# Reading a nanobody interface, replacement by replacement

Our target is the toluene ABC transporter substrate-binding protein, possibly just one domain of it. The site spans helices, strands and loops, mixing hydrophobic side chains with charged ones.

Here is the target: MKKFIVCLILNFLSLSAYSTANDNNAGVDSYVNQLIKNGLEVFNDQNLTQDGKIAKSKMLILANLDLDWMAKFTLGVYRRTLTPEQIKQFTEVYGNYVSTVYADLVKNYHGQQPKVEQVRILDKGEFMVEMLIGTAKVNYLVRQKDASDNSSFKVSDVITEGVSMISSQQSEFMNILSNSGFDTLIDELVKKS

And here is our starting binder, a nanobody: QVQLQESGGGLVQAGGSLRLSCAASGRTISDYDVGWYRQAPGKEREFVATISLEGDTYYADSVKGRFTISRDNAKNTVYLQMNSLKPEDTAVYYCAATDGGLGGRYAFIPIYKSYWGQGTQVTVSS

Numbering is sequential along each chain, with no antibody scheme. The target's helices present aromatic W69 and F73 and basic K72, R79 and R80. Its strands offer hydrophobic L122, L141 and I159 and acidic D123, E126 and D157.

Every structure and every shift in binding here comes from computation, not measurement. Each trial modifies the best design so far, which we call the template, and is compared with it.

## Trial 1: D31L/E54Y/G100H

We begin with a replacement in each binding loop. D31 in CDR1 rests on target V77, E54 in CDR2 forms a salt bridge with target R79, and G100 in CDR3 grazes target F73, G76, R79 and Q170.

Predicted binding is sharply reduced. No reliable pose emerges, so contacts cannot tell us which replacement matters.

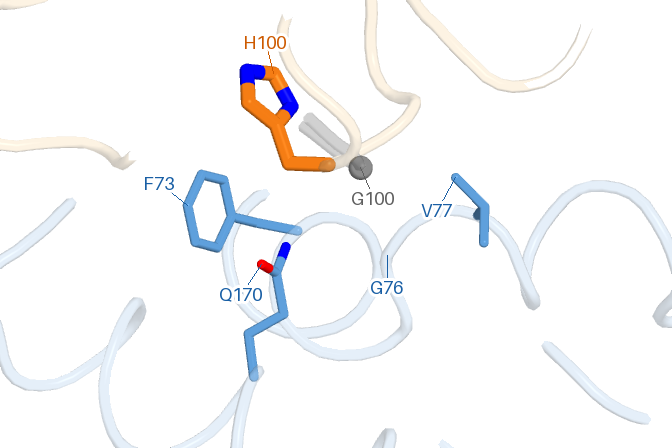
G100H near target F73, G76, V77 and Q170, with the old residue gray, the new one orange and the target blue. Each close-up shows one of several predicted models, with close polar atoms joined by dashes; the discussion ignores those that don't recur across predictions.

## Trial 2: Y106F/I111V

Both replacements trim CDR3. Y106 lies against target W69 and hydrogen-bonds to R143, while I111 sits on target I159 and S164.

The pair is predicted to boost binding and becomes the template. V111 keeps its neighbors and adds target V163, F106 only brushes target E126, and binder R105 loses its salt bridges. Valine may fit more comfortably, but the contacts do not clearly explain the gain.

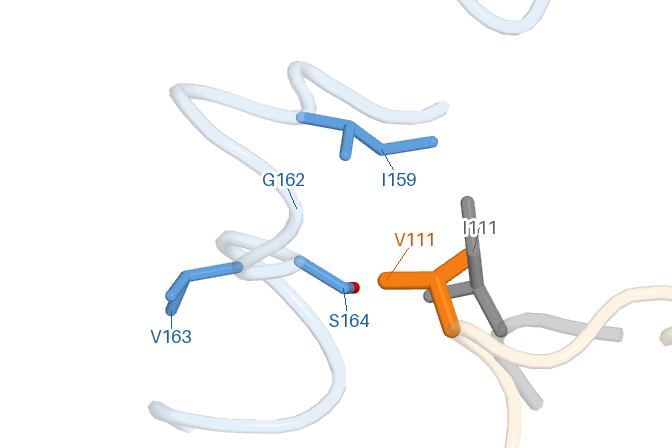
I111V among target I159, G162, V163 and S164.

## Trial 3: L53M/R105K/Y112F

In CDR2, L53 leans on target R79. In CDR3, R105 skims target L122, and Y112 touches and hydrogen-bonds to target D157.

This variant ranks far lower, with no dependable pose. Phenylalanine lacks tyrosine's hydroxyl, so losing the bond to target D157 is a plausible cost, though the other replacements may contribute.

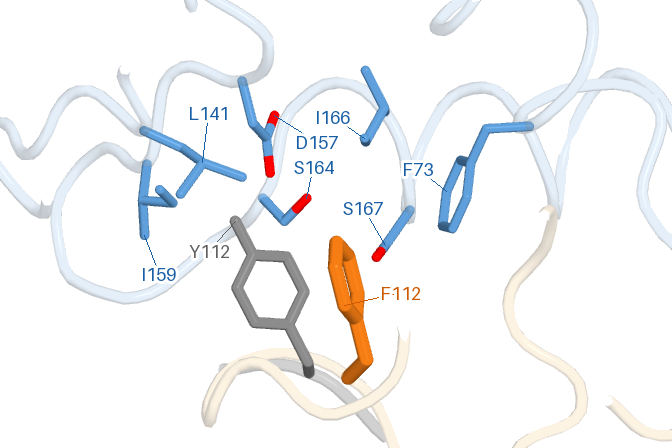
Y112F with target F73, L141, D157, I159 and I166.

## Trial 4: L102Q/F106H

Now two CDR3 residues become polar. L102 lightly touches target W69, F73, E126 and R143, and F106 just reaches target E126.

Predicted binding is essentially unchanged, and the template stays. Q102 settles on target W69 and F73, while H106 hydrogen-bonds to target E126 and R143. Polar groups give up water to make such bonds, which may cancel the benefit.

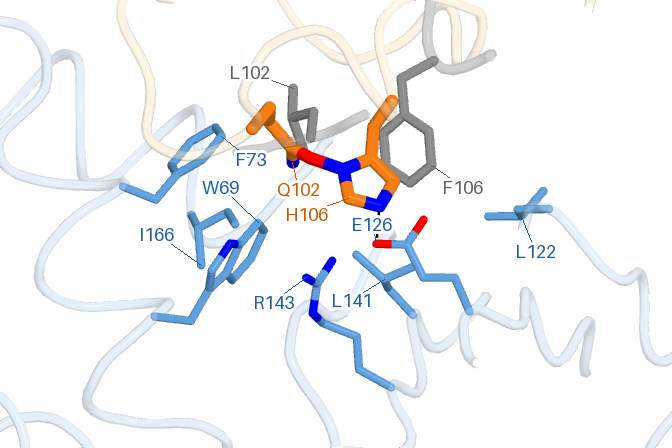
L102Q/F106H beside target W69, F73, E126 and R143.

## Trial 5: L53W/L102K

L53, which lies on target R79, becomes a large aromatic. L102, in slight contact with target W69, F73, E126 and R143, takes a positive charge.

The combination is computed to be favorable, so we carry it forward. W53 spans target K72 and R79, and binder E54 gains a salt bridge to that lysine. K102 rests against target R143 despite their like charges. Perhaps the added CDR2 contacts outweigh the repulsion, but neither replacement is tested alone.

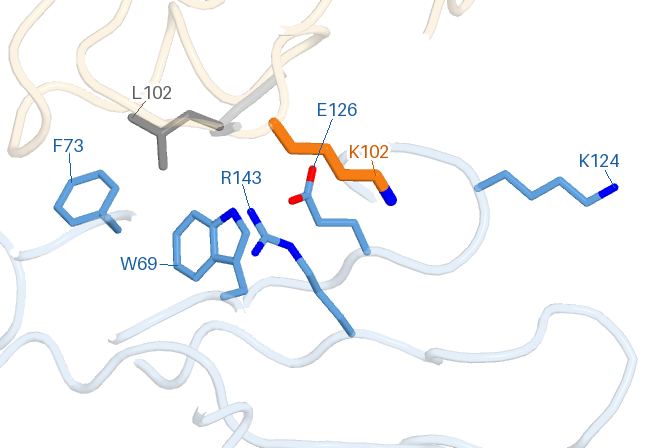
L102K near target W69, F73, K124, E126 and R143.

## Trial 6: W53Q/E54Q/F106M

In this template, W53 covers target K72 and R79, E54 pairs with target K72, and F106 lies against target W69 and F73.

These replacements are predicted to diminish binding greatly, and the pose is uncertain. Removing two aromatic rings and a charge may weaken the hold of both loops on the helical face.

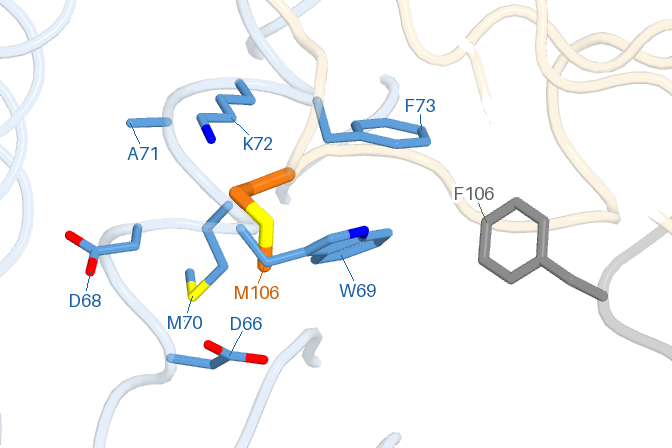
F106M, with the variant laid onto the template's pose, near target W69, K72 and F73.

## Trial 7: K102L/R105G/V111I

Here we stay within CDR3. K102 sits by target R143, R105 touches target L122 and hydrogen-bonds to its backbone, and V111 contacts target I159, G162 and S164, with a backbone bond to S167.

The variant ranks lower. L102 meets target W69 and F73, but G105 hardly reaches target L122, and I111 adds target V163 while losing the S167 bond. Either the missing arginine or the bulkier isoleucine could be responsible.

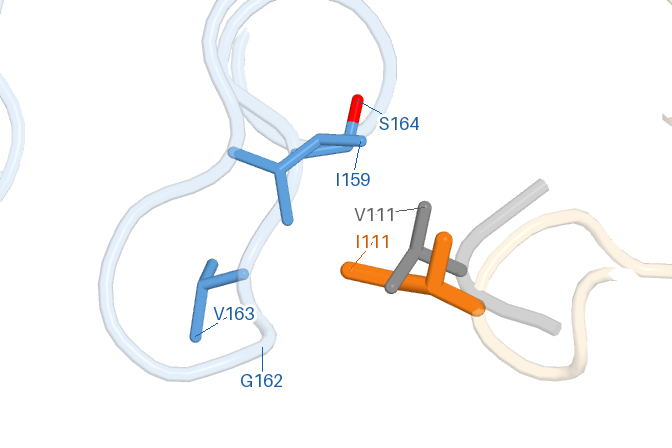
V111I against target I159, G162, V163 and S164.

## Trial 8: R105F/F106Y/V111I

Again R105 starts on target L122, F106 on target W69 and F73, and V111 on the target patch around I159.

Predicted binding is strongly reduced. F105 stays on target L122, and I111 adds target V163. Y106 leaves the aromatic pair for target L122, E126 and L141, and binder E54 loses its salt bridge. The new contacts seem a poor exchange for the old.

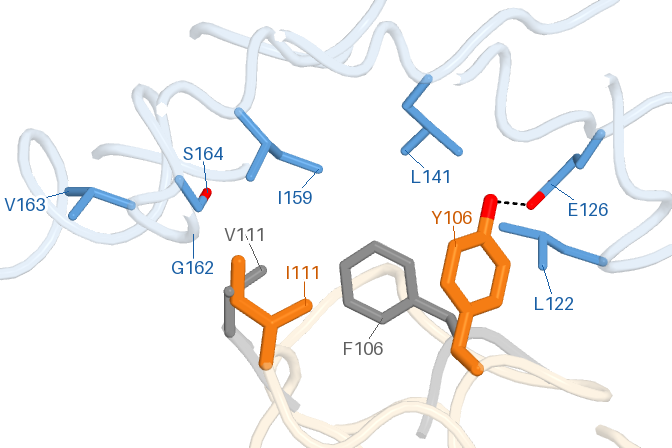
F106Y/V111I with target L122, E126, L141, I159 and V163.

## Trial 9: W53L/K102L/S114P

W53 rests on target K72 and R79, and K102 on target R143. S114, late in CDR3, has no lasting target contact.

Predicted binding is improved, giving us a new template. L53 now lies on target V77 and R80, and L102 nestles among target W69, K72, F73 and R79. Binder E54 and the G100 backbone both engage target R79.

Notice that restoring the leucines leaves S114P as the only difference from the lower-ranked trial 2 design. P114 makes no steady contact either, so it may help by restricting the loop's shape.

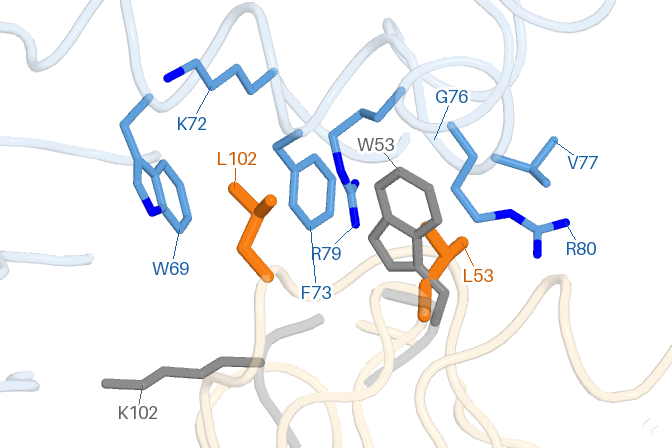
W53L/K102L, with the old binder laid onto the new pose, near target W69, F73, V77, R79 and R80.

## Trial 10: G100A/G101A/V111A

Three CDR3 residues become alanine. The G100 backbone hydrogen-bonds to target R79, G101 grazes target W69 and F73, and V111 touches target I159 and G162.

The set is computed to be highly unfavorable. A100 meets target F73, the backbone bond passes to A101, and A111 retains only target I159. Added methyl groups may distort the glycine stretch, while A111 may underfill its space.

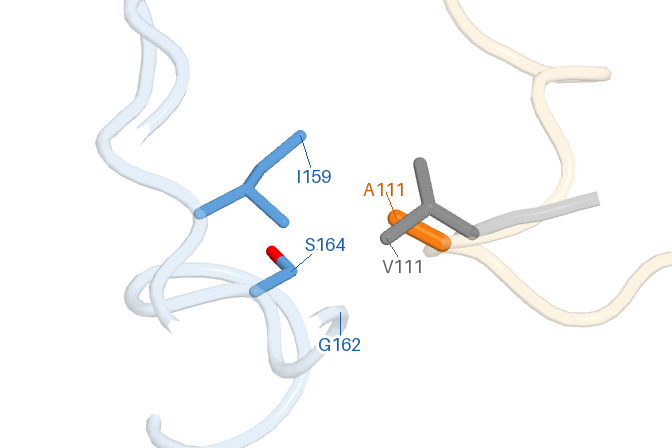
V111A beside target I159, G162 and S164.

## Trial 11: G100R/G101A

This time only the glycines change: G100, bonded to target R79, and G101, at the edge of target W69 and F73.

The result ranks much lower. R100 lies on target F73, A101 takes over the backbone bond, and binder F106 loses its contact with target F73 and its bond to E126. So replacing the glycines is enough even with V111 intact, probably because the loop rearranges.

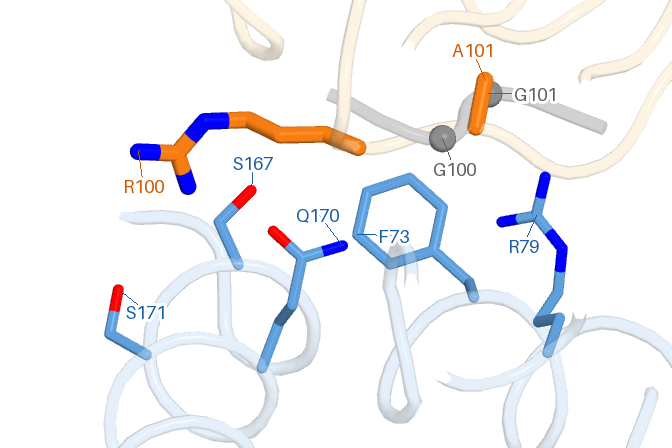
G100R/G101A near target F73, R79, S167, Q170 and S171.

## Trial 12: S30Q/G100W/R105H

S30 in CDR1 brushes target R80, G100 holds target R79 through its backbone, and R105 now forms a salt bridge with target D123.

Together these are predicted to diminish binding substantially. Q30 reaches target R80, and H105 loses the salt bridge. W100 covers target K72, F73 and R79, while binder L102 loses target K72 and R79. The tryptophan appears to compete with its own neighbor for space.

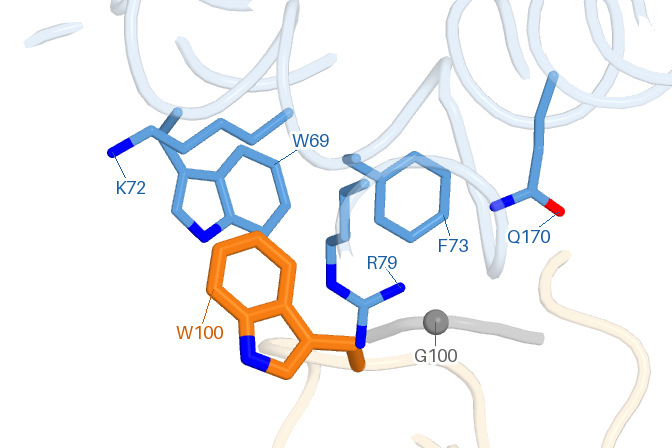
G100W among target W69, K72, F73, R79 and Q170.

## Trial 13: E54W/G100E/L102Q

All three positions meet target R79: E54 by a salt bridge, G100 by its backbone, and L102 by packing that extends to target W69, K72 and F73.

We see a large reduction in predicted binding, and the pose shifts. W54 lies on target R79 and R80, E100 moves to target Q170 and M174, and Q102 only skims the target's aromatic pair. Dismantling the polar bonds to target R79 likely contributes.

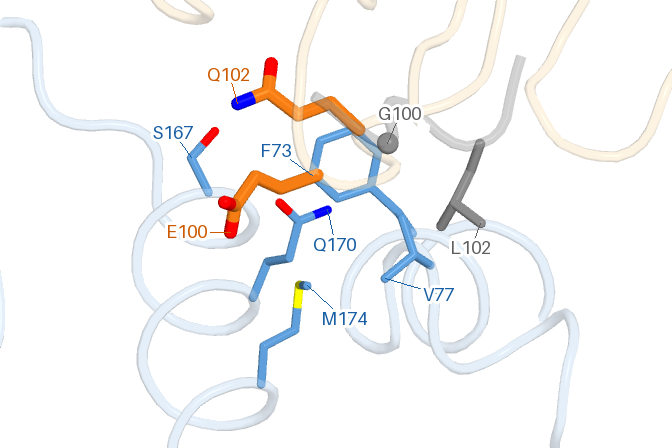
G100E/L102Q, with the old binder laid onto the new pose, near target F73, V77, Q170 and M174.

## Trial 14: E54D/G100Y/Y112Q

E54 and G100 share target R79, while Y112 hydrogen-bonds to target D157 and touches S164.

This combination ranks far below the template and yields no trustworthy pose. Shorter side chains at 54 and 112 might miss their partners, and a ring at 100 might crowd the loop.

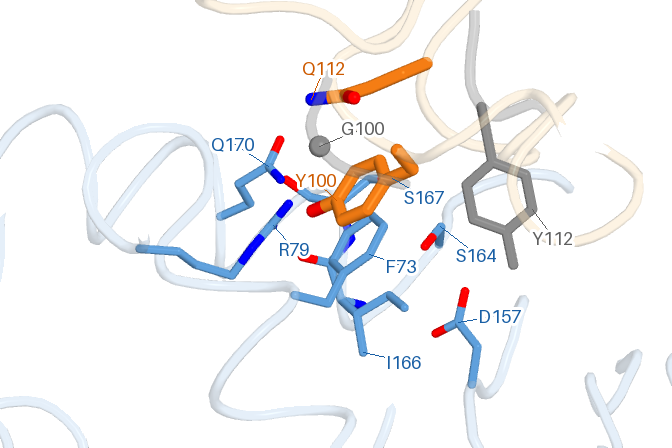
G100Y/Y112Q, with the variant laid onto the template's pose, near target F73, R79, D157 and S164.

## Trial 15: R105F/I109S/P114S

On the strand side, R105 pairs with target D123, and I109, also in CDR3, rests on target L122. P114 has no steady partner.

The trio is computed to be very unfavorable, and the binder cannot be placed with confidence. A charge pair, a hydrophobic contact and proline's stiffness are all plausible losses.

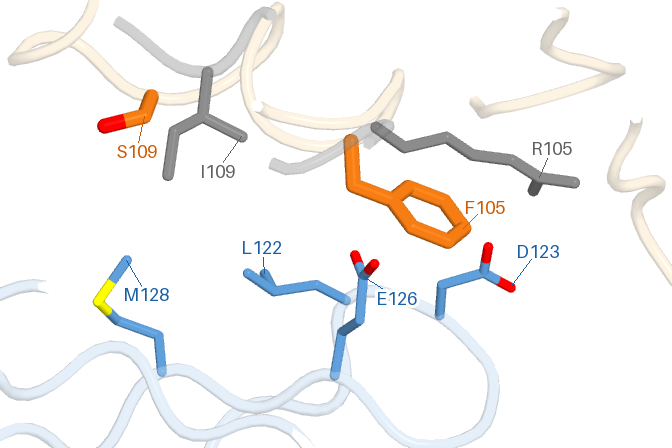
R105F/I109S with target L122, D123, E126 and M128.

## Trial 16: D31Y/D99Y/G104K

D31 touches target V77 and forms a salt bridge with R80. In CDR3, D99 grazes target F73 and Q170, and G104 grazes target E126.

Predicted binding is greatly reduced. Y31 keeps target V77 without the salt bridge, Y99 finds target M174, and K104 approaches the like-charged target R143. A more positive binder may be poorly suited to these arginines.

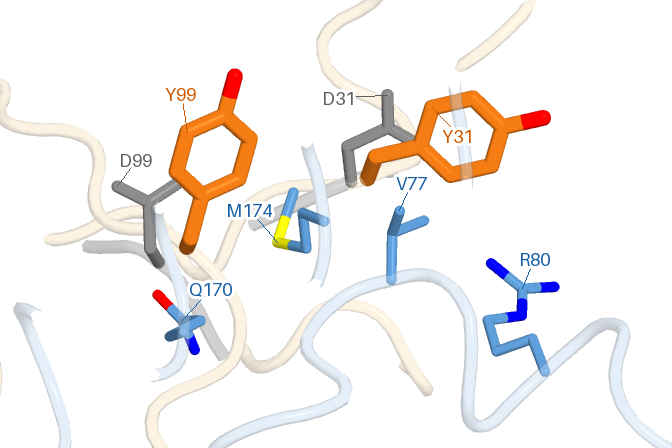
D31Y/D99Y near target V77, R80, Q170 and M174.

## Trial 17: G100I/L102I/Y112N

G100 bonds to target R79, L102 fills the target patch around W69 and F73, and Y112 bonds to target D157.

The variant ranks much lower, leaving no credible pose to inspect. Isoleucine branches close to the backbone and may strain the loop, while asparagine may fall short of target D157.

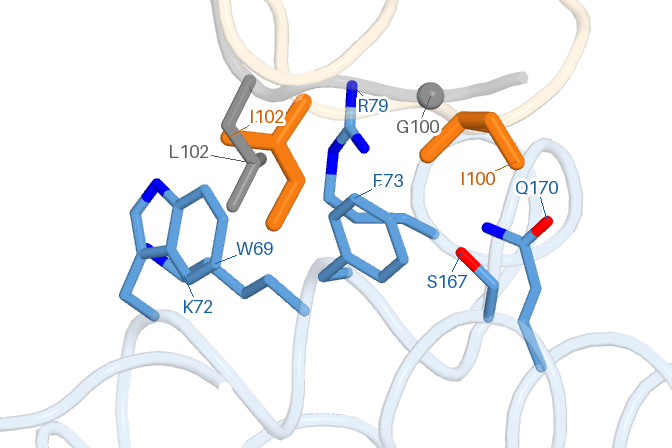
G100I/L102I beside target W69, K72, F73 and R79.

## Trial 18: L53W/R105F

Aromatic rings replace L53, which sits on target V77 and R80, and R105, the partner of target D123.

The pair is predicted to diminish binding steeply. W53 keeps only target R80. F105 touches target L122 and D123 but cannot form a salt bridge, and binder I109 loses target L122. Since W53 belongs to an earlier template, suspicion falls on R105F, although it is never tested alone.

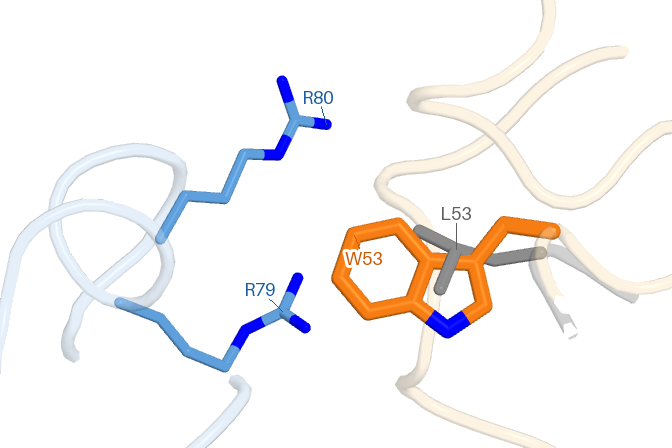
L53W, with the old binder laid onto the new pose, beside target R79 and R80.

## Y106F/I111V/S114P

The best design overall is the template from trial 9. It ranks far higher than the start, and its interface is predicted with confidence.

Its sequence is: QVQLQESGGGLVQAGGSLRLSCAASGRTISDYDVGWYRQAPGKEREFVATISLEGDTYYADSVKGRFTISRDNAKNTVYLQMNSLKPEDTAVYYCAATDGGLGGRFAFIPVYKPYWGQGTQVTVSS

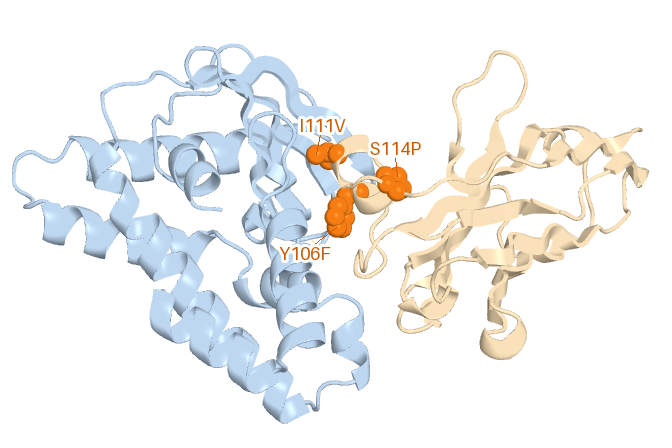
The whole final complex, with the target pale blue, the binder pale orange and side chains that differ from the start as orange spheres.

So what does this target want from a binder? On the helical face, the predictions favor acids at binder positions 31 and 54, paired with target R80 and R79. They favor leucines at 53 and 102, covering target V77 and the W69 and F73 patch, with phenylalanine at 106 also reaching those rings.

Toward the strands, they favor binder R105 opposite target D123, hydrophobic I109 on target L122, and Y112 hydrogen-bonded to target D157. Valine appears the best size at binder position 111, against target I159, and proline at 114 seems to help indirectly.

The predictions argue against adding a side chain at binder position 100, replacing R105 or Y112, or stripping the acids that face the target's arginines. Each warning rests on combined replacements, so individual blame is uncertain. Together they point to moderate hydrophobic side chains, matched charges around them, and glycines at 100 and 101 that likely let CDR3 settle against the target.